# Substitutions in a minibinder against a bacterial MPN domain-containing protein

The target is a bacterial MPN domain-containing protein.

Target sequence: MKWNNVRSDIRALSLGSIASNWSAFDVLELLNFTQHEPIVLFGGLVRKAISEHLSTKNVELGGLLLGNVISNKDLIDGIVAIKITQAVPSQTFKSSCVSLSMDANVWQDANIHGDATNFVVGWYHSHPNLGAFFSGTDRSTQKNFFTNSYSLGLVVDPIRKEERWFRGSESVELSADNILRTIDGLALV

Starting binder sequence: MTMGELLRGARRVRDREEAEELYRQVAEVVEAAKDLDPRTAAAVKFLGEIVVALARRRLEEVERRR

Here is the predicted structure of the unmutated complex.
Amino acid sequence: MKWNNVRSDIRALSLGSIASNWSAFDVLELLNFTQHEPIVLFGGLVRKAISEHLSTKNVELGGLLLGNVISNKDLIDGIVAIKITQAVPSQTFKSSCVSLSMDANVWQDANIHGDATNFVVGWYHSHPNLGAFFSGTDRSTQKNFFTNSYSLGLVVDPIRKEERWFRGSESVELSADNILRTIDGLALV
Amino acid sequence: MTMGELLRGARRVRDREEAEELYRQVAEVVEAAKDLDPRTAAAVKFLGEIVVALARRRLEEVERRR
């Protein structure tokens, strides 16, 4: 039994269950912002945690992304937005192969922190001074371990200050326009 | 005011005063939903975060062009 797919049954929040006050035009307006790809909310505390982790050494480092998802059954992919709430660094991530370097401990830590509204939504890793590209190995990792339509792949070059985002088992690249940087402490009070 | 109306308003933000008013209105909608079931309240908050983030991006674009 493979440990890396134990949480495939985690459920997205349904837009249909909460959008009784939304018109079809409101949904279309949201989709027009995203060019029919999901919005990604990338919070300030998560950004800081990832930046600090990836800058500890000039080698490939990585981990998991936790968060939640809003879905809508009327969309092609069904995914409206993906919120990233936490980064879980891998202590055993190796520079030579990210997919074989993540072990049961990082997935177990993600499961301890995960619940119906906070579950694995993707992974991140660094390419120090090589540029933020998604290698063939990265695409294989995405295809084998991050197979949900909402599963994100984030690659960062912390030296060149570059990042690129990919989604789903086929590693479709998301535009930077789909990535909304939020302030975690923004009071909605 | 509905979250959908606020989403449309986020695209039309022209200055910081309008953005801050929109943030207050989003907060009111989220607060009004807090006593609903937990999943609904979480999703309304999630939508509110989207609206605020879009308004902030719009404000940054407007301020950059000044």

All structures and binding outcomes here come from computation, and none has been measured.

## V44N/R56L/R57I

Q: In the binder's third helix, V44 grazes target I18 and R56 grazes target I183. R57 hydrogen-bonds to the backbone of target D177 and I179 and rests against D177 and L180. What does V44N/R56L/R57I do?

A: It is predicted to impair binding, so the starting design remains the baseline. N44 and L56 make no lasting contact, I57 only brushes target L180, and binder L7 and R11 lose target F33. Isoleucine cannot replace arginine's side-chain hydrogen bonds, a plausible cost, though the three substitutions cannot be judged separately.

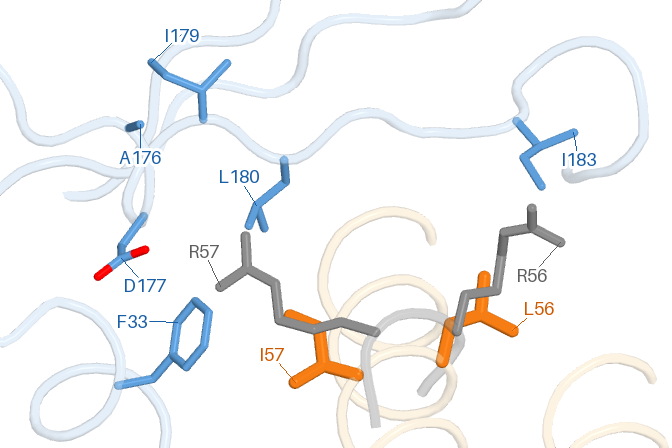
R57I and R56L near target D177, I179, L180 and I183, with old side chains in gray, new ones in orange and target residues in blue. Dashes in these pictures mark polar contacts in a single prediction; the text counts only contacts that most of the models share.

## A43T

Q: Binder A43, in the third helix, sits against target L13 and I18. How does the slightly larger threonine of A43T fare?

A: This variant is a better predicted binder and becomes the baseline. T43 keeps I18 but no longer holds L13. The contacts do not explain the gain, although threonine's methyl and hydroxyl may suit a spot where hydrophobic I18 neighbors polar S17 on the target.

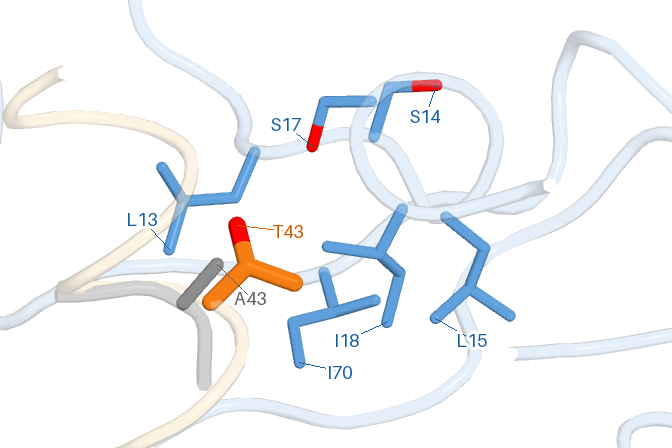
A43T with target L13, S17 and I18.

## R39E

Q: Near the start of the third helix, binder R39 hydrogen-bonds to the backbone of target R11 and A12 and leans on L13. What follows from reversing its charge with R39E?

A: The substitution is expected to enhance affinity, and it joins A43T in the baseline. E39 only skims target A12, L13, S14 and S17, and binder F46 loses target N68, so added contact is not the explanation. Removing a positive charge near target R11 may help, and glutamate is generally comfortable at a helix's N-terminal end.

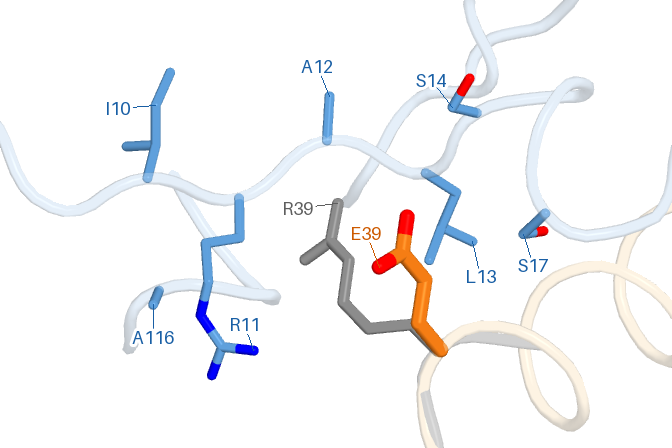
R39E beside target R11, A12, L13, S14 and S17.

## F46M

Q: Binder F46, in the third helix, covers target strand residues L41, V69, I70, A81, I82 and K83. What happens when F46M swaps the ring for a flexible chain?

A: Predicted binding is essentially unchanged, and the baseline keeps F46. M46 retains target L41, I70 and K83 and adds N68, while giving up V69, A81 and I82. Hydrophobic coverage of the retained residues seems to be enough.

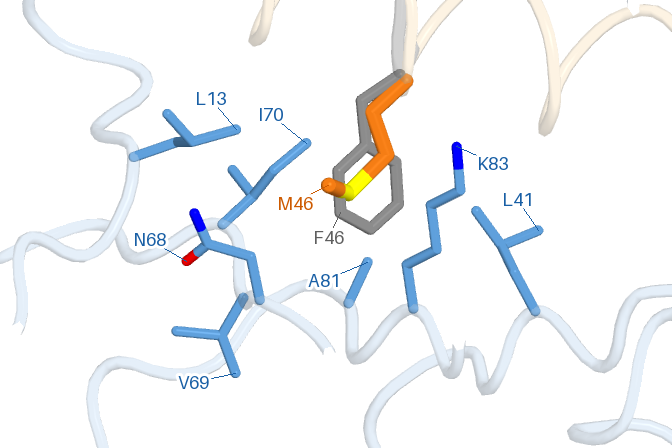
F46M against target L41, N68, V69, I70, A81 and K83.

## L7F

Q: In the first helix, binder L7 lies against target W22, E29 and L30. What is the effect of the bulkier L7F?

A: It is predicted to be harmless but brings no gain, so L7 stays. F7 meets the same target residues, and binder F46 picks up target L13. The site apparently accommodates either hydrophobic shape.

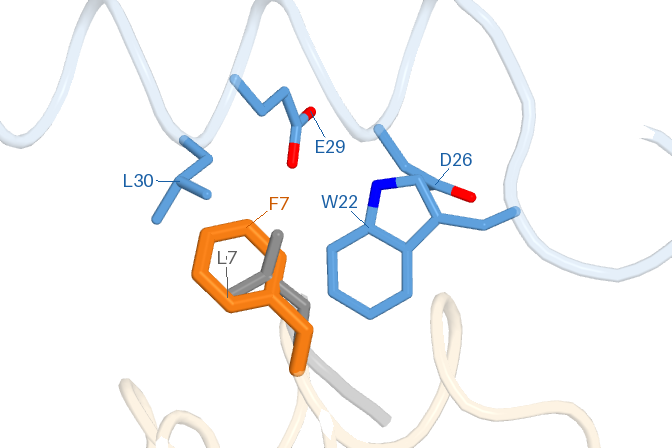
L7F with target W22, D26, E29 and L30.

## L47N

Q: Binder L47, midway along the third helix, nestles among target L15, I18, W22 and I70. What does L47N, similar in size but polar, do here?

A: It is predicted to impair binding severely and is dropped. The binder can no longer be placed on the target with confidence, so there are no new contacts to interpret. The likely cause is that an amide is costly to bury among hydrophobic side chains that offer it few hydrogen bonds.

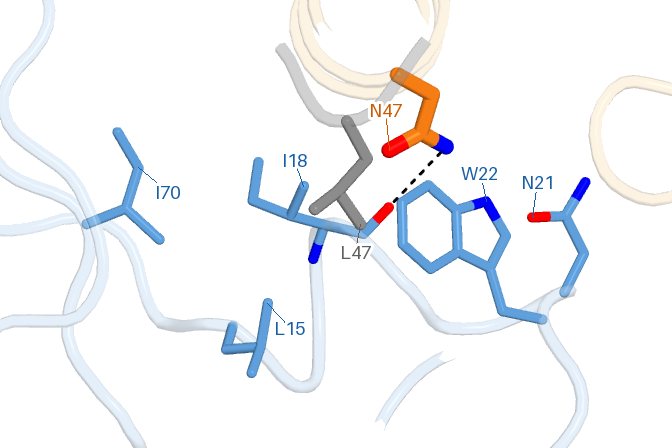
L47N among target L15, I18, W22 and I70.

## E39V

Q: Binder E39 makes only glancing contact with target A12, L13, S14 and S17. How does the short, branched, nonpolar side chain of E39V compare?

A: The variant is a far poorer predicted binder, and E39 stays. V39 still grazes target L13 and S17, and so small a change in contacts does not account for the drop. Valine may be ill suited to the polar groups of this target loop, and it favors helices less than glutamate does.

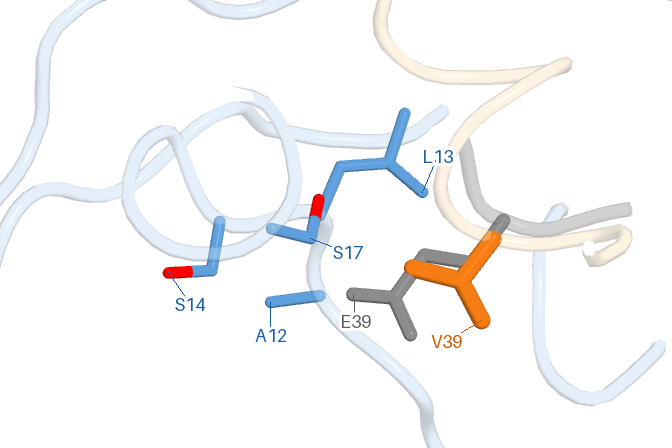
E39V near target A12, L13, S14 and S17.

## A19L/Y23H/L36G

Q: Binder A19 and Y23 lie in the second helix and L36 in the loop after it, and none has a persistent target contact. What comes of A19L/Y23H/L36G?

A: The combination is predicted to improve binding, and all three enter the baseline. L19 and H23 both meet target L188, and H23 hydrogen-bonds to the backbone of L186, while G36 stays out of contact. Binder E49 also gains target G185, and binder R56 gains I183 and a hydrogen bond to the backbone of R181. A fuller grip on the target's C-terminal tail probably explains the result, but no single substitution can be credited.

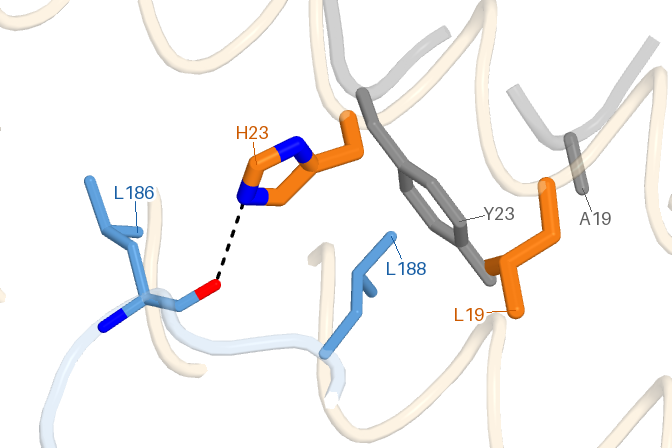
Y23H and A19L with target L186 and L188.

## V44S/F46M/E61R

Q: Along the binder's third helix, V44 brushes target I18, F46 covers L13 and the strand patch around L41, I70 and K83, and E61 has no regular partner. How does V44S/F46M/E61R perform?

A: Expected affinity stays about level, and the baseline stands. S44 still brushes I18, and M46 holds target L41, N68, I70 and K83. R61 forms a salt bridge with target D177, while binder R57 loses target L180. Gains and losses may cancel, or each may simply matter little.

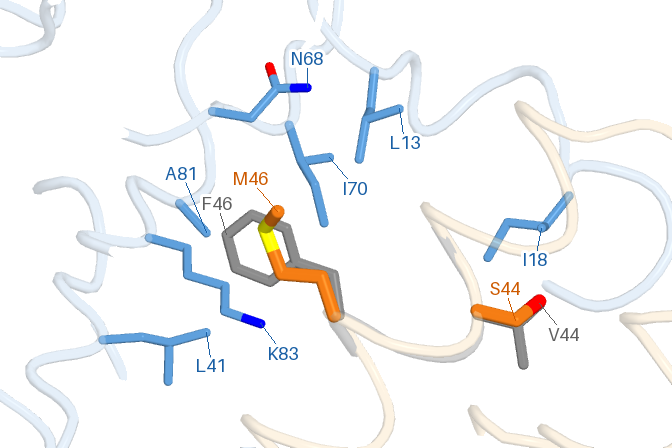
F46M and V44S with target I18, L41, N68, I70 and K83.

## G4D

Q: Binder G4, early in the first helix, lightly contacts target W22 and D26. What happens when G4D adds an acidic side chain?

A: A large reduction in affinity is expected, so G4 stays. D4 presses against W22 and the binder shifts position. Binder L7 trades target E29 and L30 for D26, and binder R8 loses its packing against E29. New links from binder E39 to target K73 and from binder R57 to the target I179 backbone do not compensate. Crowding at W22 and repulsion from D26 are both plausible causes.

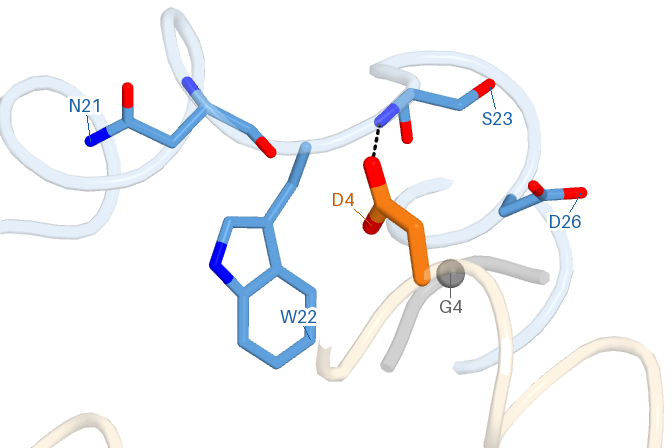
G4D next to target W22 and D26.

## F46M on the updated baseline

Q: With A19L/Y23H/L36G in place, binder F46 touches target L13, L41, V69, I70, A81, I82 and K83. What does F46M alone do in this setting?

A: Again it makes no appreciable difference to predicted binding, and F46 is kept. M46 contacts target L41, N68, I70 and K83. Binder E39 loses a hydrogen bond to the target S14 backbone, while binder R57 loses target L180 and gains a hydrogen bond to the I179 backbone. The ring appears dispensable in both settings.

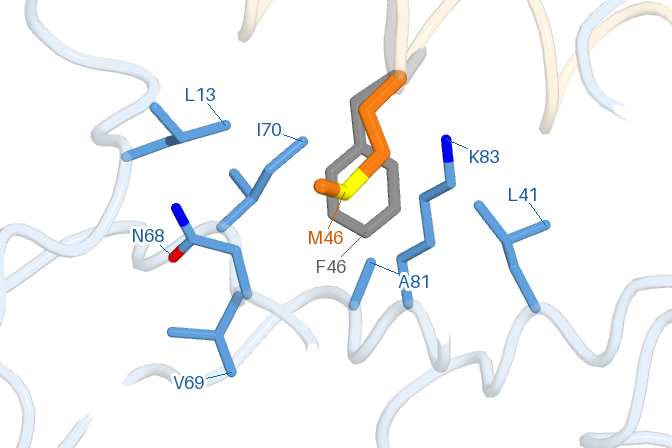
F46M with target L13, L41, N68, I70 and K83.

## R11Q/E20A/L54K

Q: Binder R11, in the first helix, forms a salt bridge with target E29 and rests on F33. E20, in the second, skims target L188, and L54, in the third, lies against target F33 and L180. What is the result of R11Q/E20A/L54K?

A: The set is predicted to be very harmful and is discarded. Q11 keeps a hydrogen bond to E29 without the charge pairing, A20 loses contact, and K54 still lies against F33 and L180. Among other rearrangements, binder L7 loses target E29 and binder L19 loses target L188. A charge on a hydrophobic patch and a lost salt bridge are both likely costs, but their shares are unknown.

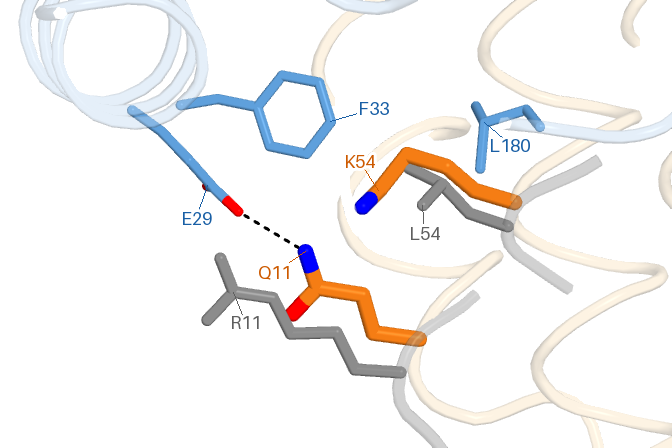
L54K and R11Q with target E29, F33 and L180.

## E49D

Q: Binder E49, in the third helix, forms a salt bridge with target K83 and lies along G185 and L186. E49D keeps the charge on a shorter side chain, so how does it compare?

A: It is a poorer predicted binder, and the baseline retains E49. D49 preserves the salt bridge but loses G185 and L186, and binder E39 loses its hydrogen bond to target S14. Glutamate's extra length seems to let it serve both K83 and the tail, and aspartate is also less favorable in a helix.

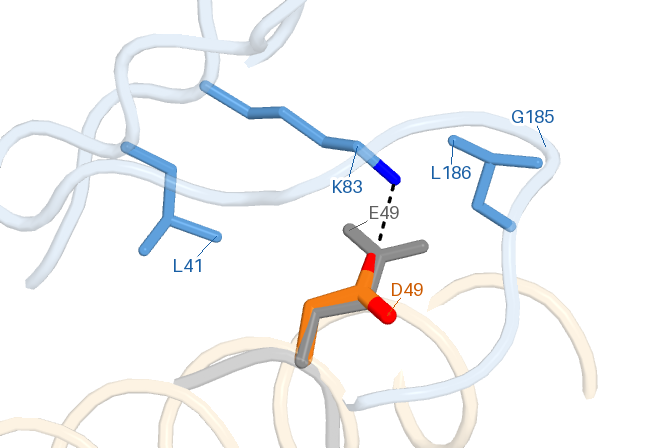
E49D with target K83, G185 and L186.

## I50V

Q: Binder I50, in the third helix, sits against target strand residues I39 and L41. What does trimming it by one carbon with I50V do?

A: Predicted binding holds steady, and I50 remains. V50 reaches both target residues, which suggests that either branched hydrophobic side chain covers this spot adequately.

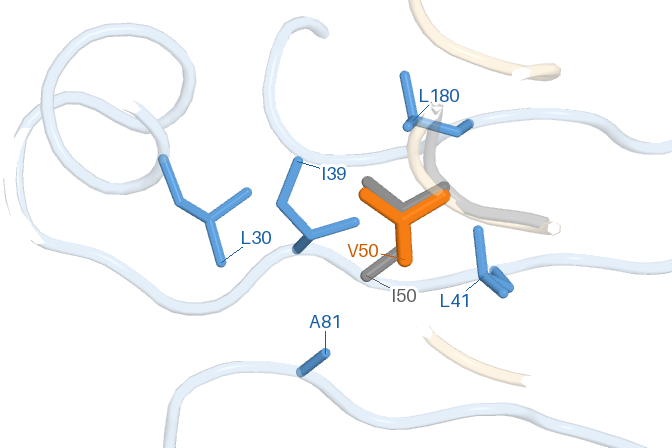
I50V against target I39 and L41.

## R56E

Q: Binder R56, late in the third helix, hydrogen-bonds to the backbone of target R181 and contacts I183 and L188. What does the charge reversal R56E bring?

A: It is expected to reduce affinity and is not carried forward. E56 contacts target L186 instead, as does binder V52, while binder L19 and H23 lose their hold on the tail. Glutamate cannot donate arginine's hydrogen bond, and R56 may help position the tail for the second helix.

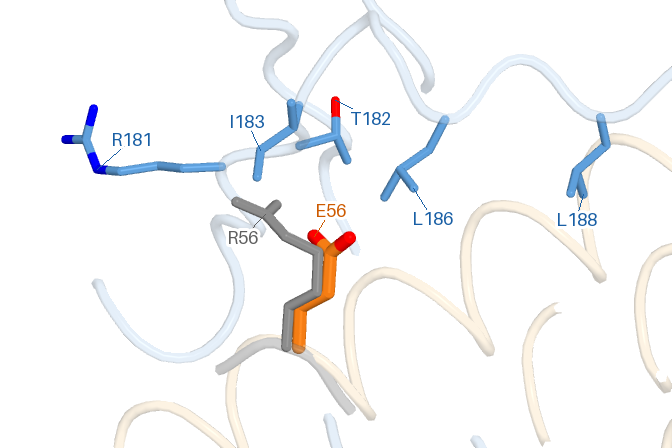
R56E near target R181, I183, L186 and L188.

## E39Q

Q: In the current baseline, binder E39 hydrogen-bonds to the backbone of target S14 and contacts S17. What happens when E39Q removes the charge but keeps the shape?

A: The substitution is predicted to be neutral, and E39 stays. Q39 only brushes target R11, A12, L13 and S17, so neither the negative charge nor the S14 hydrogen bond looks essential. Taken with the arginine and valine results, this suggests a preference for a fairly long polar side chain without positive charge.

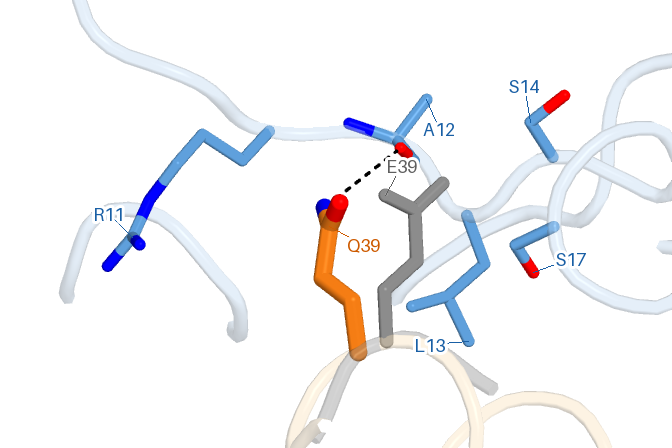
E39Q beside target R11, A12, L13, S14 and S17.

## F46I

Q: Binder F46 spans target L13, L41, V69, I70, A81, I82 and K83. How does the smaller, branched isoleucine of F46I fare?

A: Expected affinity is about the same, and the baseline is unchanged. I46 keeps only target I70 and K83. Binder I50 gains target L180, while binder R57 loses it and hydrogen-bonds to the target I179 backbone. As with methionine, the ring's broad footprint seems more than this position needs.

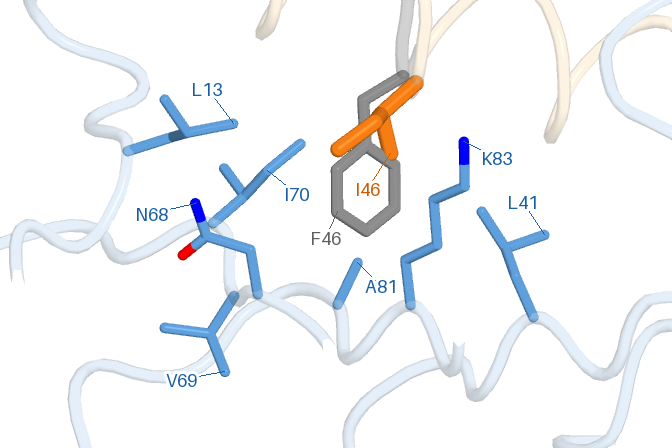
F46I with target L13, L41, I70 and K83.

## The best design and what the target wants

The best design carries A19L/Y23H/L36G/R39E/A43T. It is a far better predicted binder than the starting design, and its interface is modelled with confidence.

Final binder sequence: MTMGELLRGARRVRDREELEELHRQVAEVVEAAKDGDPETAATVKFLGEIVVALARRRLEEVERRR

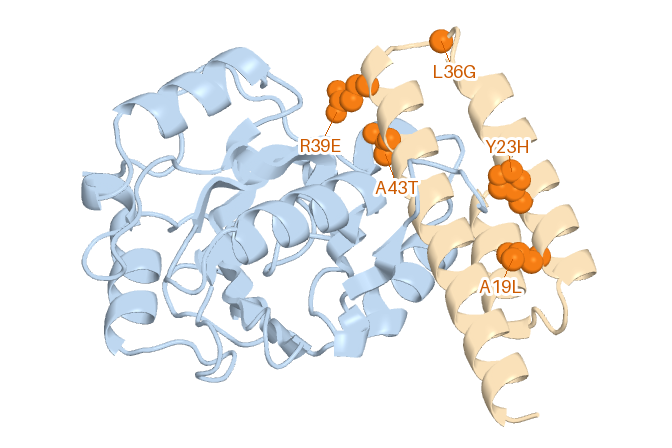
The final complex, with the target in pale blue, the binder in pale orange and side chains that differ from the start as orange spheres.

The predictions favor a hydrophobic face on the binder's third helix. The clearest case is L47, against target L15, W22 and I70, where asparagine is very costly. Other hydrophobic positions are more forgiving: 46 accepts phenylalanine, methionine or isoleucine, 50 accepts isoleucine or valine, and 7, in the first helix, accepts leucine or phenylalanine. Binder L54 against target F33 and L180, and the salt bridge from binder R11 to target E29, look worth keeping, though they were only changed together.

Around that core, the models favor threonine over alanine at binder position 43, which in the final structure contacts target I18 and hydrogen-bonds to S17. Binder position 39 does best with glutamate or glutamine. They also favor engaging the target's C-terminal region with binder L19, H23, R56 and R57, plus a glutamate at 49 long enough to reach both the tail and target K83. The evidence for L19, H23 and R57 comes from combined substitutions.

The predictions argue against aspartate at binder position 4, close to target W22 and D26, and against valine or arginine at 39, asparagine at 47, aspartate at 49 and glutamate at 56.